The target was a DUF2262 domain-containing protein from Rubritalea.

Target sequence: MEILLCGSSIRRMQDEYRDEKLGPLKLNPNTGHIEGKRKWMLKLYKLCIIPDSEGGYDSEQVHAKARFAELNLRKFYQHIVDSHYATFLRQYATQGPLTQKEFTRRLALHAIHIHPNGNTDLTFKDGGLFRGRYLRFTYKESGDLTTAKFVSRC

Starting minibinder sequence: MSLEELVFENADLMSLLGELVYKYLKENGYLEKFDKMSYDEKVKFLYEVYDKIAKEHGIKPFPEKVAEFFINIMREVVEDEIEEEKESQ

This is the structural model for those sequences.
Amino acid sequence: MEILLCGSSIRRMQDEYRDEKLGPLKLNPNTGHIEGKRKWMLKLYKLCIIPDSEGGYDSEQVHAKARFAELNLRKFYQHIVDSHYATFLRQYATQGPLTQKEFTRRLALHAIHIHPNGNTDLTFKDGGLFRGRYLRFTYKESGDLTTAKFVSRC
Amino acid sequence: MSLEELVFENADLMSLLGELVYKYLKENGYLEKFDKMSYDEKVKFLYEVYDKIAKEHGIKPFPEKVAEFFINIMREVVEDEIEEEKESQ
Repeated sequence: MEILLCGSSIRRMQDEYRDEKLGPLKLNPNTGHIEGKRKWMLKLYKLCIIPDSEGGYDSEQVHAKARFAELNLRKFYQHIVDSHYATFLRQYATQGPLTQKEFTRRLALHAIHIHPNGNTDLTFKDGGLFRGRYLRFTYKESGDLTTAKFVSRC
Repeated sequence: MSLEELVFENADLMSLLGELVYKYLKENGYLEKFDKMSYDEKVKFLYEVYDKIAKEHGIKPFPEKVAEFFINIMREVVEDEIEEEKESQ
């Protein structure tokens, strides 16, 4: 866990480090996460790598996990619909009724967090539907999706 | 080779082509026409544009199943961008 704290090793990770597969990355000193930006089919989102116990990450694994999430976005939107669409209609009808498609269109992918254990957290902006909160859930290595929960920030 | 593996192998090119196709539609004023098309018309039109743009950029055509996957995603992405522009006005 010393990659960014060791003098000489930290200098290799200066303000910005370019990963061959992932592009520019840098350490967020407040979270300890290694952060970059990715774009998939016109959608820009934050890629967050949670380092392993030695402060590193597996670039190939991170790329593959991010790619998997990108290619399964429809499944993840459906998970949010299944969890929250009916509640939205009841609680926020004064904003006008939306179809499920219009509801999901408002929910922009904000960030993906890749854990060393292979779990992937997905965070979506609420698009104004839930008063500026985020929706977050985990896609586990087992294939299971955790309950989509509201969070204050990601 | 599975569809998932084929899609993974082509995903970078899909993202690139997605950007190029959207840029073509927007710069040539096709977004309004696209918005008025039926589902089947949108799919057919996107295949035509995809073929044109890939050829222009020297990009090899995707395997059939990958192209189908790409076109379905692209249709939704373009629809979303059009609706987002309406909301920003």

All structures and outcomes described here were predicted by computation, not measured.

## Trial 1: p.Asp12Glu + p.Glu76Lys

In the starting design, the first baseline, binder Asp12 (helix 1) and Glu76 (helix 4) formed salt bridges with target Arg67 and Arg74, respectively. In the model, these swaps appeared to weaken binding. Glu12 kept its bridge, but Lys76 only grazed target Thr104, and binder Ser15 lost its hydrogen bond to the backbone of target Met41. Reversing the charge near Arg74 was the likelier cause, though neither swap was tested alone.

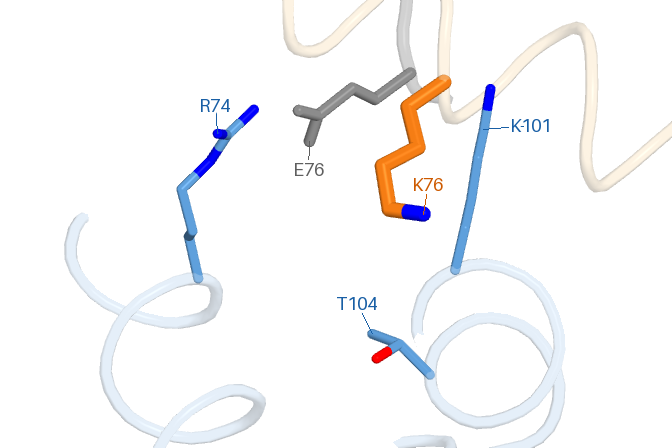
The p.Glu76Lys swap, with the old side chain gray, the new one orange, and target Arg74, Lys101 and Thr104 blue. In every panel, a dashed line is a polar contact in that particular model; the text follows the consensus of the predictions, so the two can differ.

## Trial 2: p.Ala11Val

Binder Ala11, in helix 1, sat against target Trp40 and Arg67. The valine variant was predicted to bind far worse than the baseline. It could not be placed reliably on the target, which suggested that a branched side chain did not fit where alanine's methyl group had.

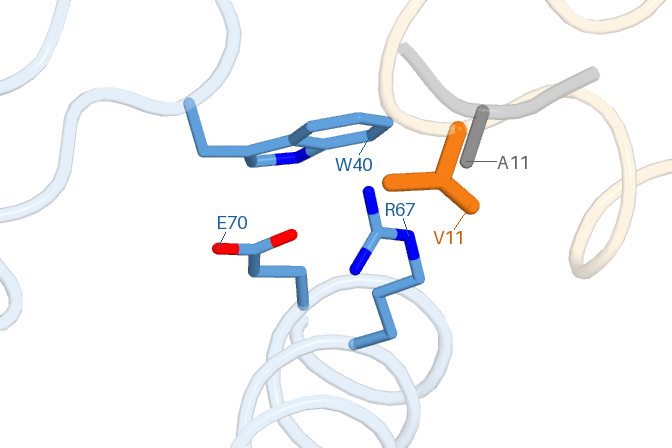
The p.Ala11Val swap beside target Trp40, Arg67 and Glu70.

## Trial 3: p.Glu76Tyr

Binder Glu76, the partner of target Arg74, was now changed alone. Following the swap, the complex showed impaired predicted binding. Tyr76 found no lasting contact and the binder's Ser15 hydrogen bond disappeared again, although its Ala11 gained packing against target Leu71. Both replacements at position 76 removed the salt bridge, a plausible shared cause.

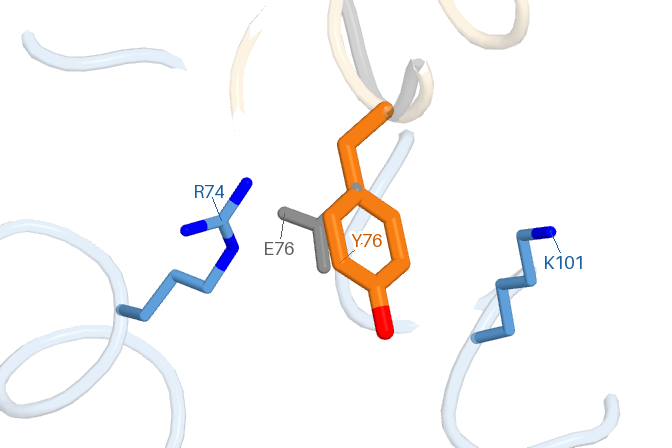
The p.Glu76Tyr swap with target Arg74 and Lys101.

## Trial 4: p.Tyr39Glu + p.Val77Ala

Binder Tyr39, in helix 3, had no consistent target contact, while Val77, in helix 4, rested on target Leu42. In the model, the pair appeared to improve binding, and it became the baseline.

Glu39 stayed out of contact, Ala77 still touched Leu42, and binder Met74 and Glu81 now reached that leucine too. The smaller alanine may have let helix 4 settle closer, but the swaps' contributions could not be separated. The binder's Ser15 hydrogen bond vanished here as well, so losing it did not always mean a worse design.

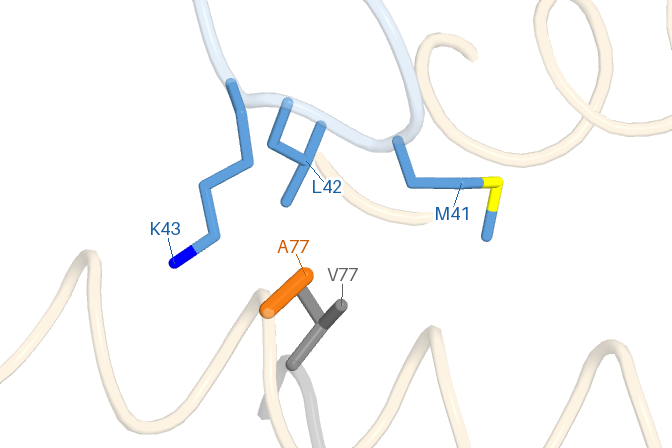
The p.Val77Ala swap with target Met41, Leu42 and Lys43.

## Trial 5: p.Glu83Ile

Binder Glu83, in helix 4, lay against target Arg105. The isoleucine variant was predicted to bind about as well as the baseline and was not kept. Ile83 preserved the packing, suggesting that this contact did not need a negative charge.

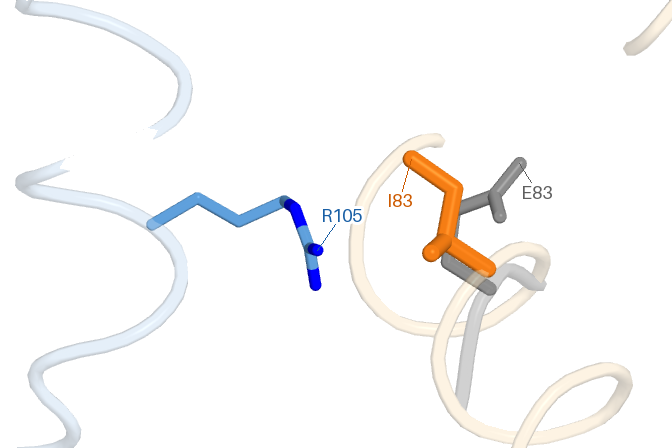
The p.Glu83Ile swap beside target Arg105.

## Trial 6: p.Glu84Ala

Binder Glu84, also in helix 4, had no regular partner on the target. Following the swap, computed binding was essentially unchanged, and the baseline stood. Ala84 had no partner either, so there was probably little to gain or lose.

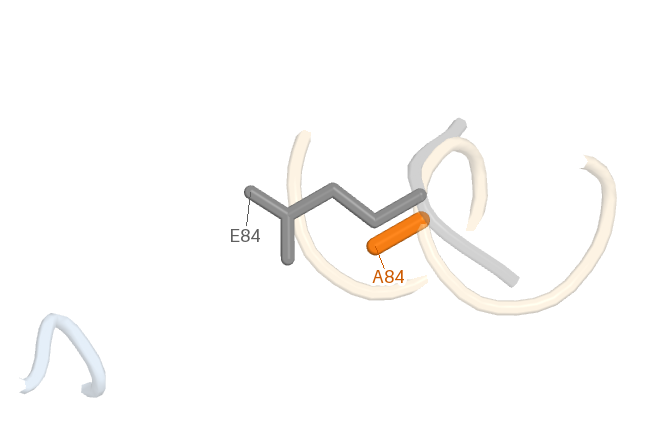
The p.Glu84Ala swap, with no target residue near enough to draw.

## Trial 7: p.Ala11Glu

This swap replaced the binder alanine lying against target Trp40 and Arg67. In the model, it appeared to leave the binder far worse at binding. As with valine, no dependable bound arrangement emerged. Burying a charge may have hurt, but added bulk was the simplest explanation for both results.

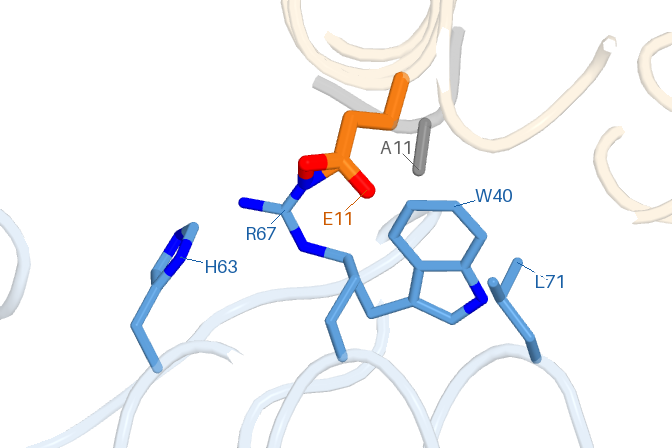
The p.Ala11Glu swap with target Trp40, His63, Arg67 and Leu71.

## Trial 8: p.Glu79Lys

Binder Glu79, in helix 4, formed a salt bridge with target Lys101. The lysine variant was a worse predicted binder than the baseline. Lys79 made no stable contact. An unfavorable approach between binder Arg75 and target Lys101 also disappeared, but that relief apparently did not repay the lost bridge.

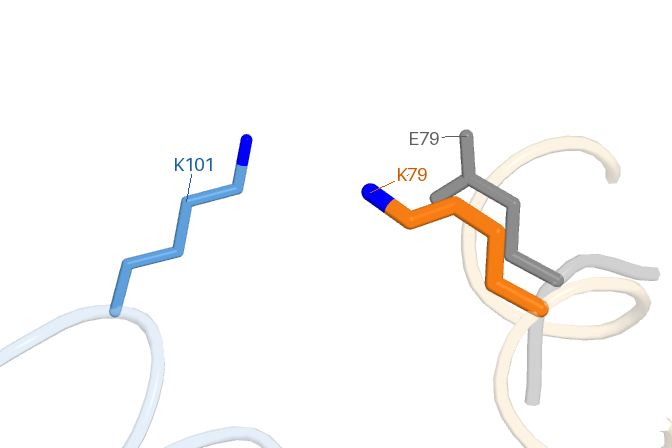
The p.Glu79Lys swap beside target Lys101.

## Trial 9: p.Glu19Phe

Binder Glu19, in helix 1, lay along target Lys39 and formed a salt bridge with it. Following the swap, modelled binding was greatly impaired. Phe19 only brushed target Leu42, and the bridge between binder Glu79 and target Lys101 was lost too. An uncharged ring could not replace the ion pair, and its bulk may have shifted the binder.

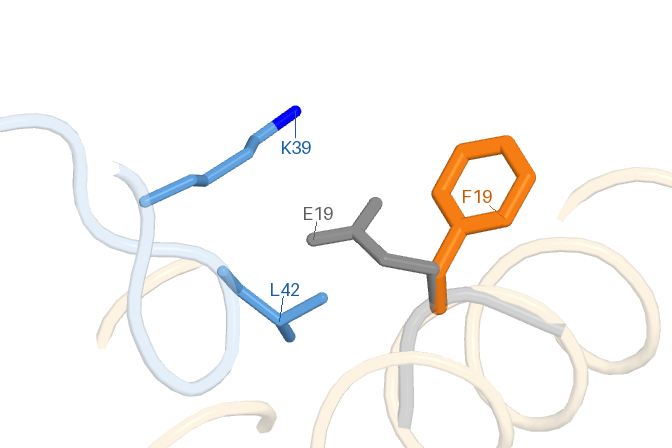
The p.Glu19Phe swap with target Lys39 and Leu42.

## Trial 10: p.Glu81Gln

Binder Glu81, in helix 4, touched target Leu42. In the model, glutamine appeared to leave binding no better or worse, and it was not adopted. Gln81 kept the packing and added a hydrogen bond to that leucine's backbone. Such a bond may gain little when it merely replaces one to water.

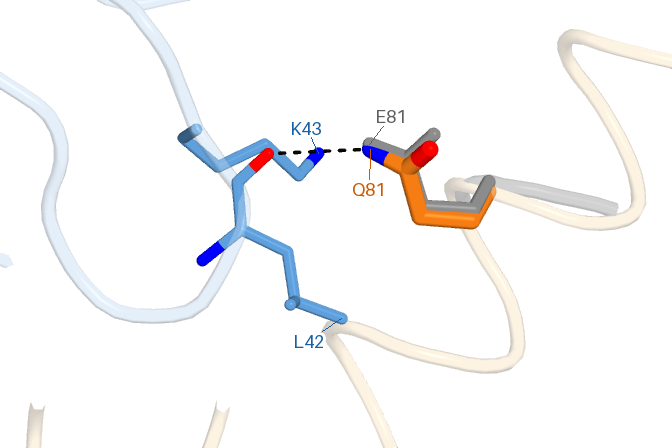
The p.Glu81Gln swap with target Leu42 and Lys43.

## Trial 11: p.Glu81Thr + p.Glu84Gln

Of these binder glutamates, only Glu81 had a steady partner, target Leu42. The variant was predicted to be about as good a binder as the baseline, which stayed in place. Thr81 scarcely reached Leu42, Gln84 remained unengaged, and binder Ala77 gained contact with target Met41. These small packing changes may have cancelled out.

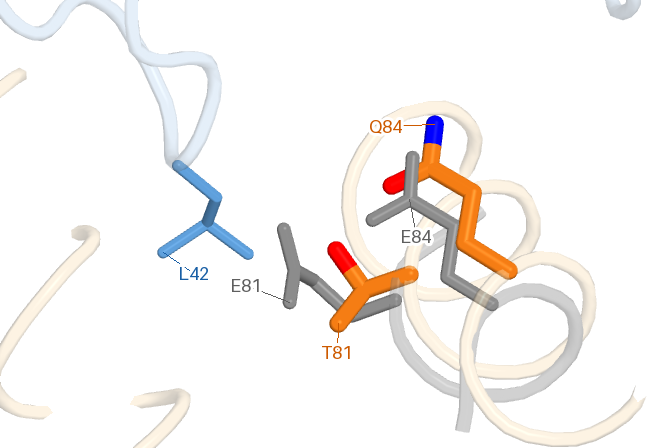
The p.Glu81Thr + p.Glu84Gln swaps with target Leu42.

## Trial 12: p.Val7Leu

Binder Val7, in helix 1, made a hydrophobic contact with target Leu71. Following the swap, the complex showed improved predicted binding, and Leu7 joined the baseline. Its partner was still Leu71, so no new contact explained the gain. The longer side chain perhaps filled the space more snugly.

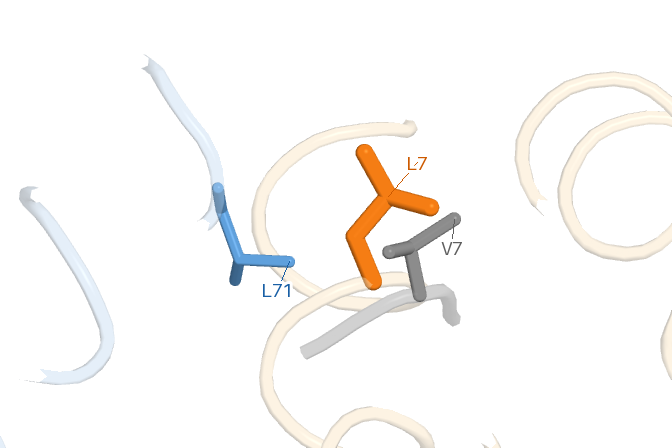
The p.Val7Leu swap beside target Leu71.

## Trial 13: p.Tyr22Arg + p.Glu87Gln

Binder Tyr22, in helix 1, leaned on target Leu42, while Glu87, in helix 4, had no settled contact. In the model, the pair appeared to weaken binding. Arg22 still reached Leu42, but binder Glu81 no longer did, and Gln87 stayed unengaged. Arginine may have covered the leucine less well than an aromatic ring, although neither swap could be blamed individually.

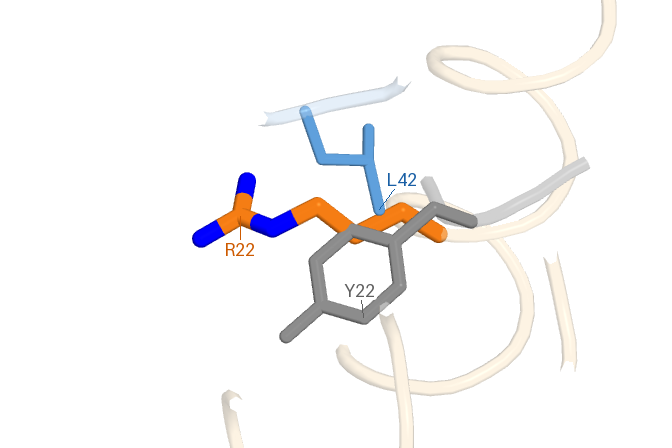
The p.Tyr22Arg swap beside target Leu42.

## Trial 14: p.Met14Lys

Binder Met14, in helix 1, packed against target Trp40. The lysine variant was predicted to be a far worse binder than the baseline. Its position on the target was too uncertain to assign contacts. Since the two side chains are similar in length, placing a charge in hydrophobic surroundings was the likely problem.

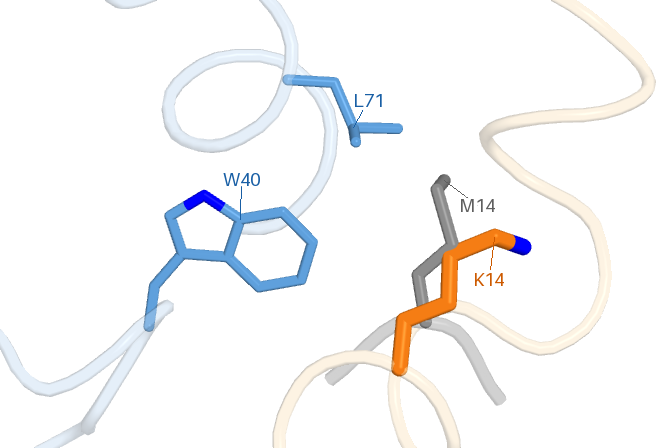
The p.Met14Lys swap with target Trp40 and Leu71.

## Trial 15: p.Glu19Asp + p.Glu81Ile

In this baseline, binder Glu19 paired with target Lys39, while binder Glu81 touched target Leu42 and formed a salt bridge with target Lys43. Following the swaps, computed binding was about the same, and neither was carried forward. Asp19 kept both packing and bridge, whereas Ile81 kept only the packing. Alongside the phenylalanine result, this suggested that charge mattered more than exact length at position 19.

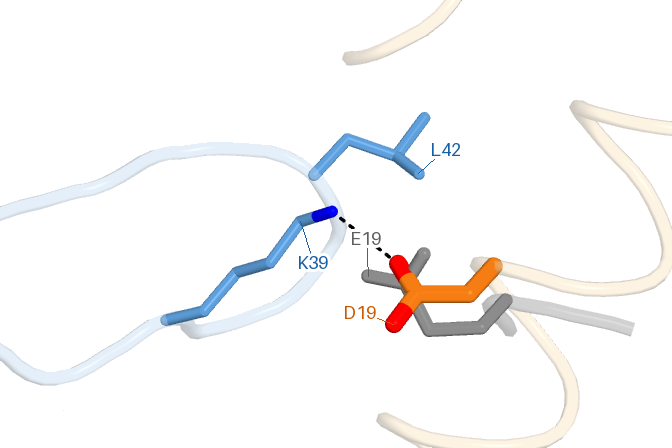
The p.Glu19Asp swap with target Lys39 and Leu42.

## Trial 16: p.Asp12Tyr

Binder Asp12 formed a salt bridge with target Arg67. In the model, tyrosine appeared to make little difference to binding, so aspartate stayed. Tyr12 made only glancing contact with Arg67, implying that this bridge was dispensable.

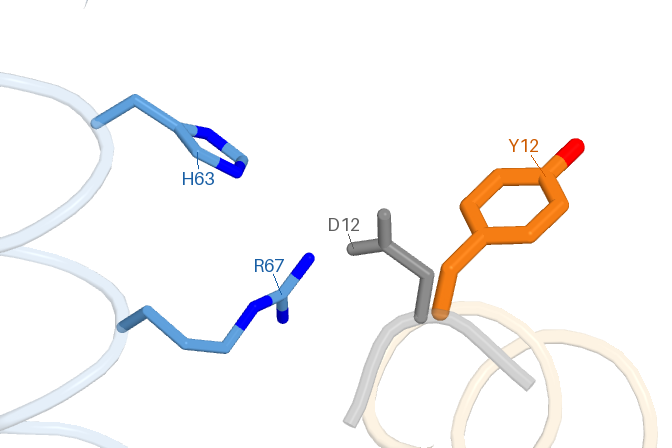
The p.Asp12Tyr swap with target His63 and Arg67.

## Trial 17: p.Ser15Asn

Binder Ser15, in helix 1, rested against target Trp40. The asparagine variant was predicted to bind better than the baseline and was kept. Asn15 retained that packing and hydrogen-bonded to the backbone of target Lys39 and Met41. Its longer side chain, whose amide can both donate and accept hydrogen bonds, probably spanned a gap that serine could not.

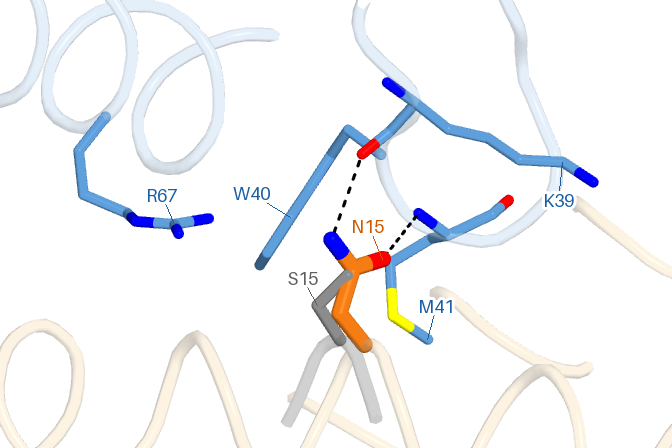
The p.Ser15Asn swap with target Lys39, Trp40, Met41 and Arg67.

## The final design

The best design combined p.Val7Leu + p.Ser15Asn + p.Tyr39Glu + p.Val77Ala. Its interface was modelled with confidence, and its predicted binding was far better than that of the starting design.

Final sequence: MSLEELLFENADLMNLLGELVYKYLKENGYLEKFDKMSEDEKVKFLYEVYDKIAKEHGIKPFPEKVAEFFINIMREAVEDEIEEEKESQ

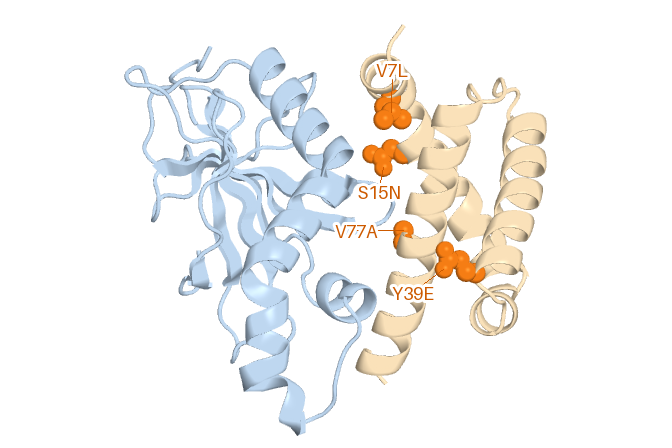
The final complex, with the target pale blue, the binder pale orange, and side chains that differ from the start as orange spheres.

## What the predictions favored

Binder helices 1 and 4 carried the interface, covering a hydrophobic surface formed by target Trp40, Met41, Leu42 and Leu71. On helix 1, the predictions favored leucine at position 7, a small alanine at 11, nonpolar methionine at 14, asparagine at 15 to reach the target backbone, and possibly an aromatic ring at 22. On helix 4, alanine at 77 was favored, though tested only together with binder Glu39. Binder Phe8, Phe69, Phe70, Ile73 and Met74 supplied further packing but were never varied.

Around that surface, the predictions favored acidic binder residues at 19, 76 and 79, facing target Lys39, Arg74 and Lys101, respectively. Binder positions 12, 81, 83 and 84 were more tolerant. The changes to avoid were removing the acids at 76 or 79 and, above all, adding bulk at 11, a positive charge at 14, or a large uncharged ring at 19.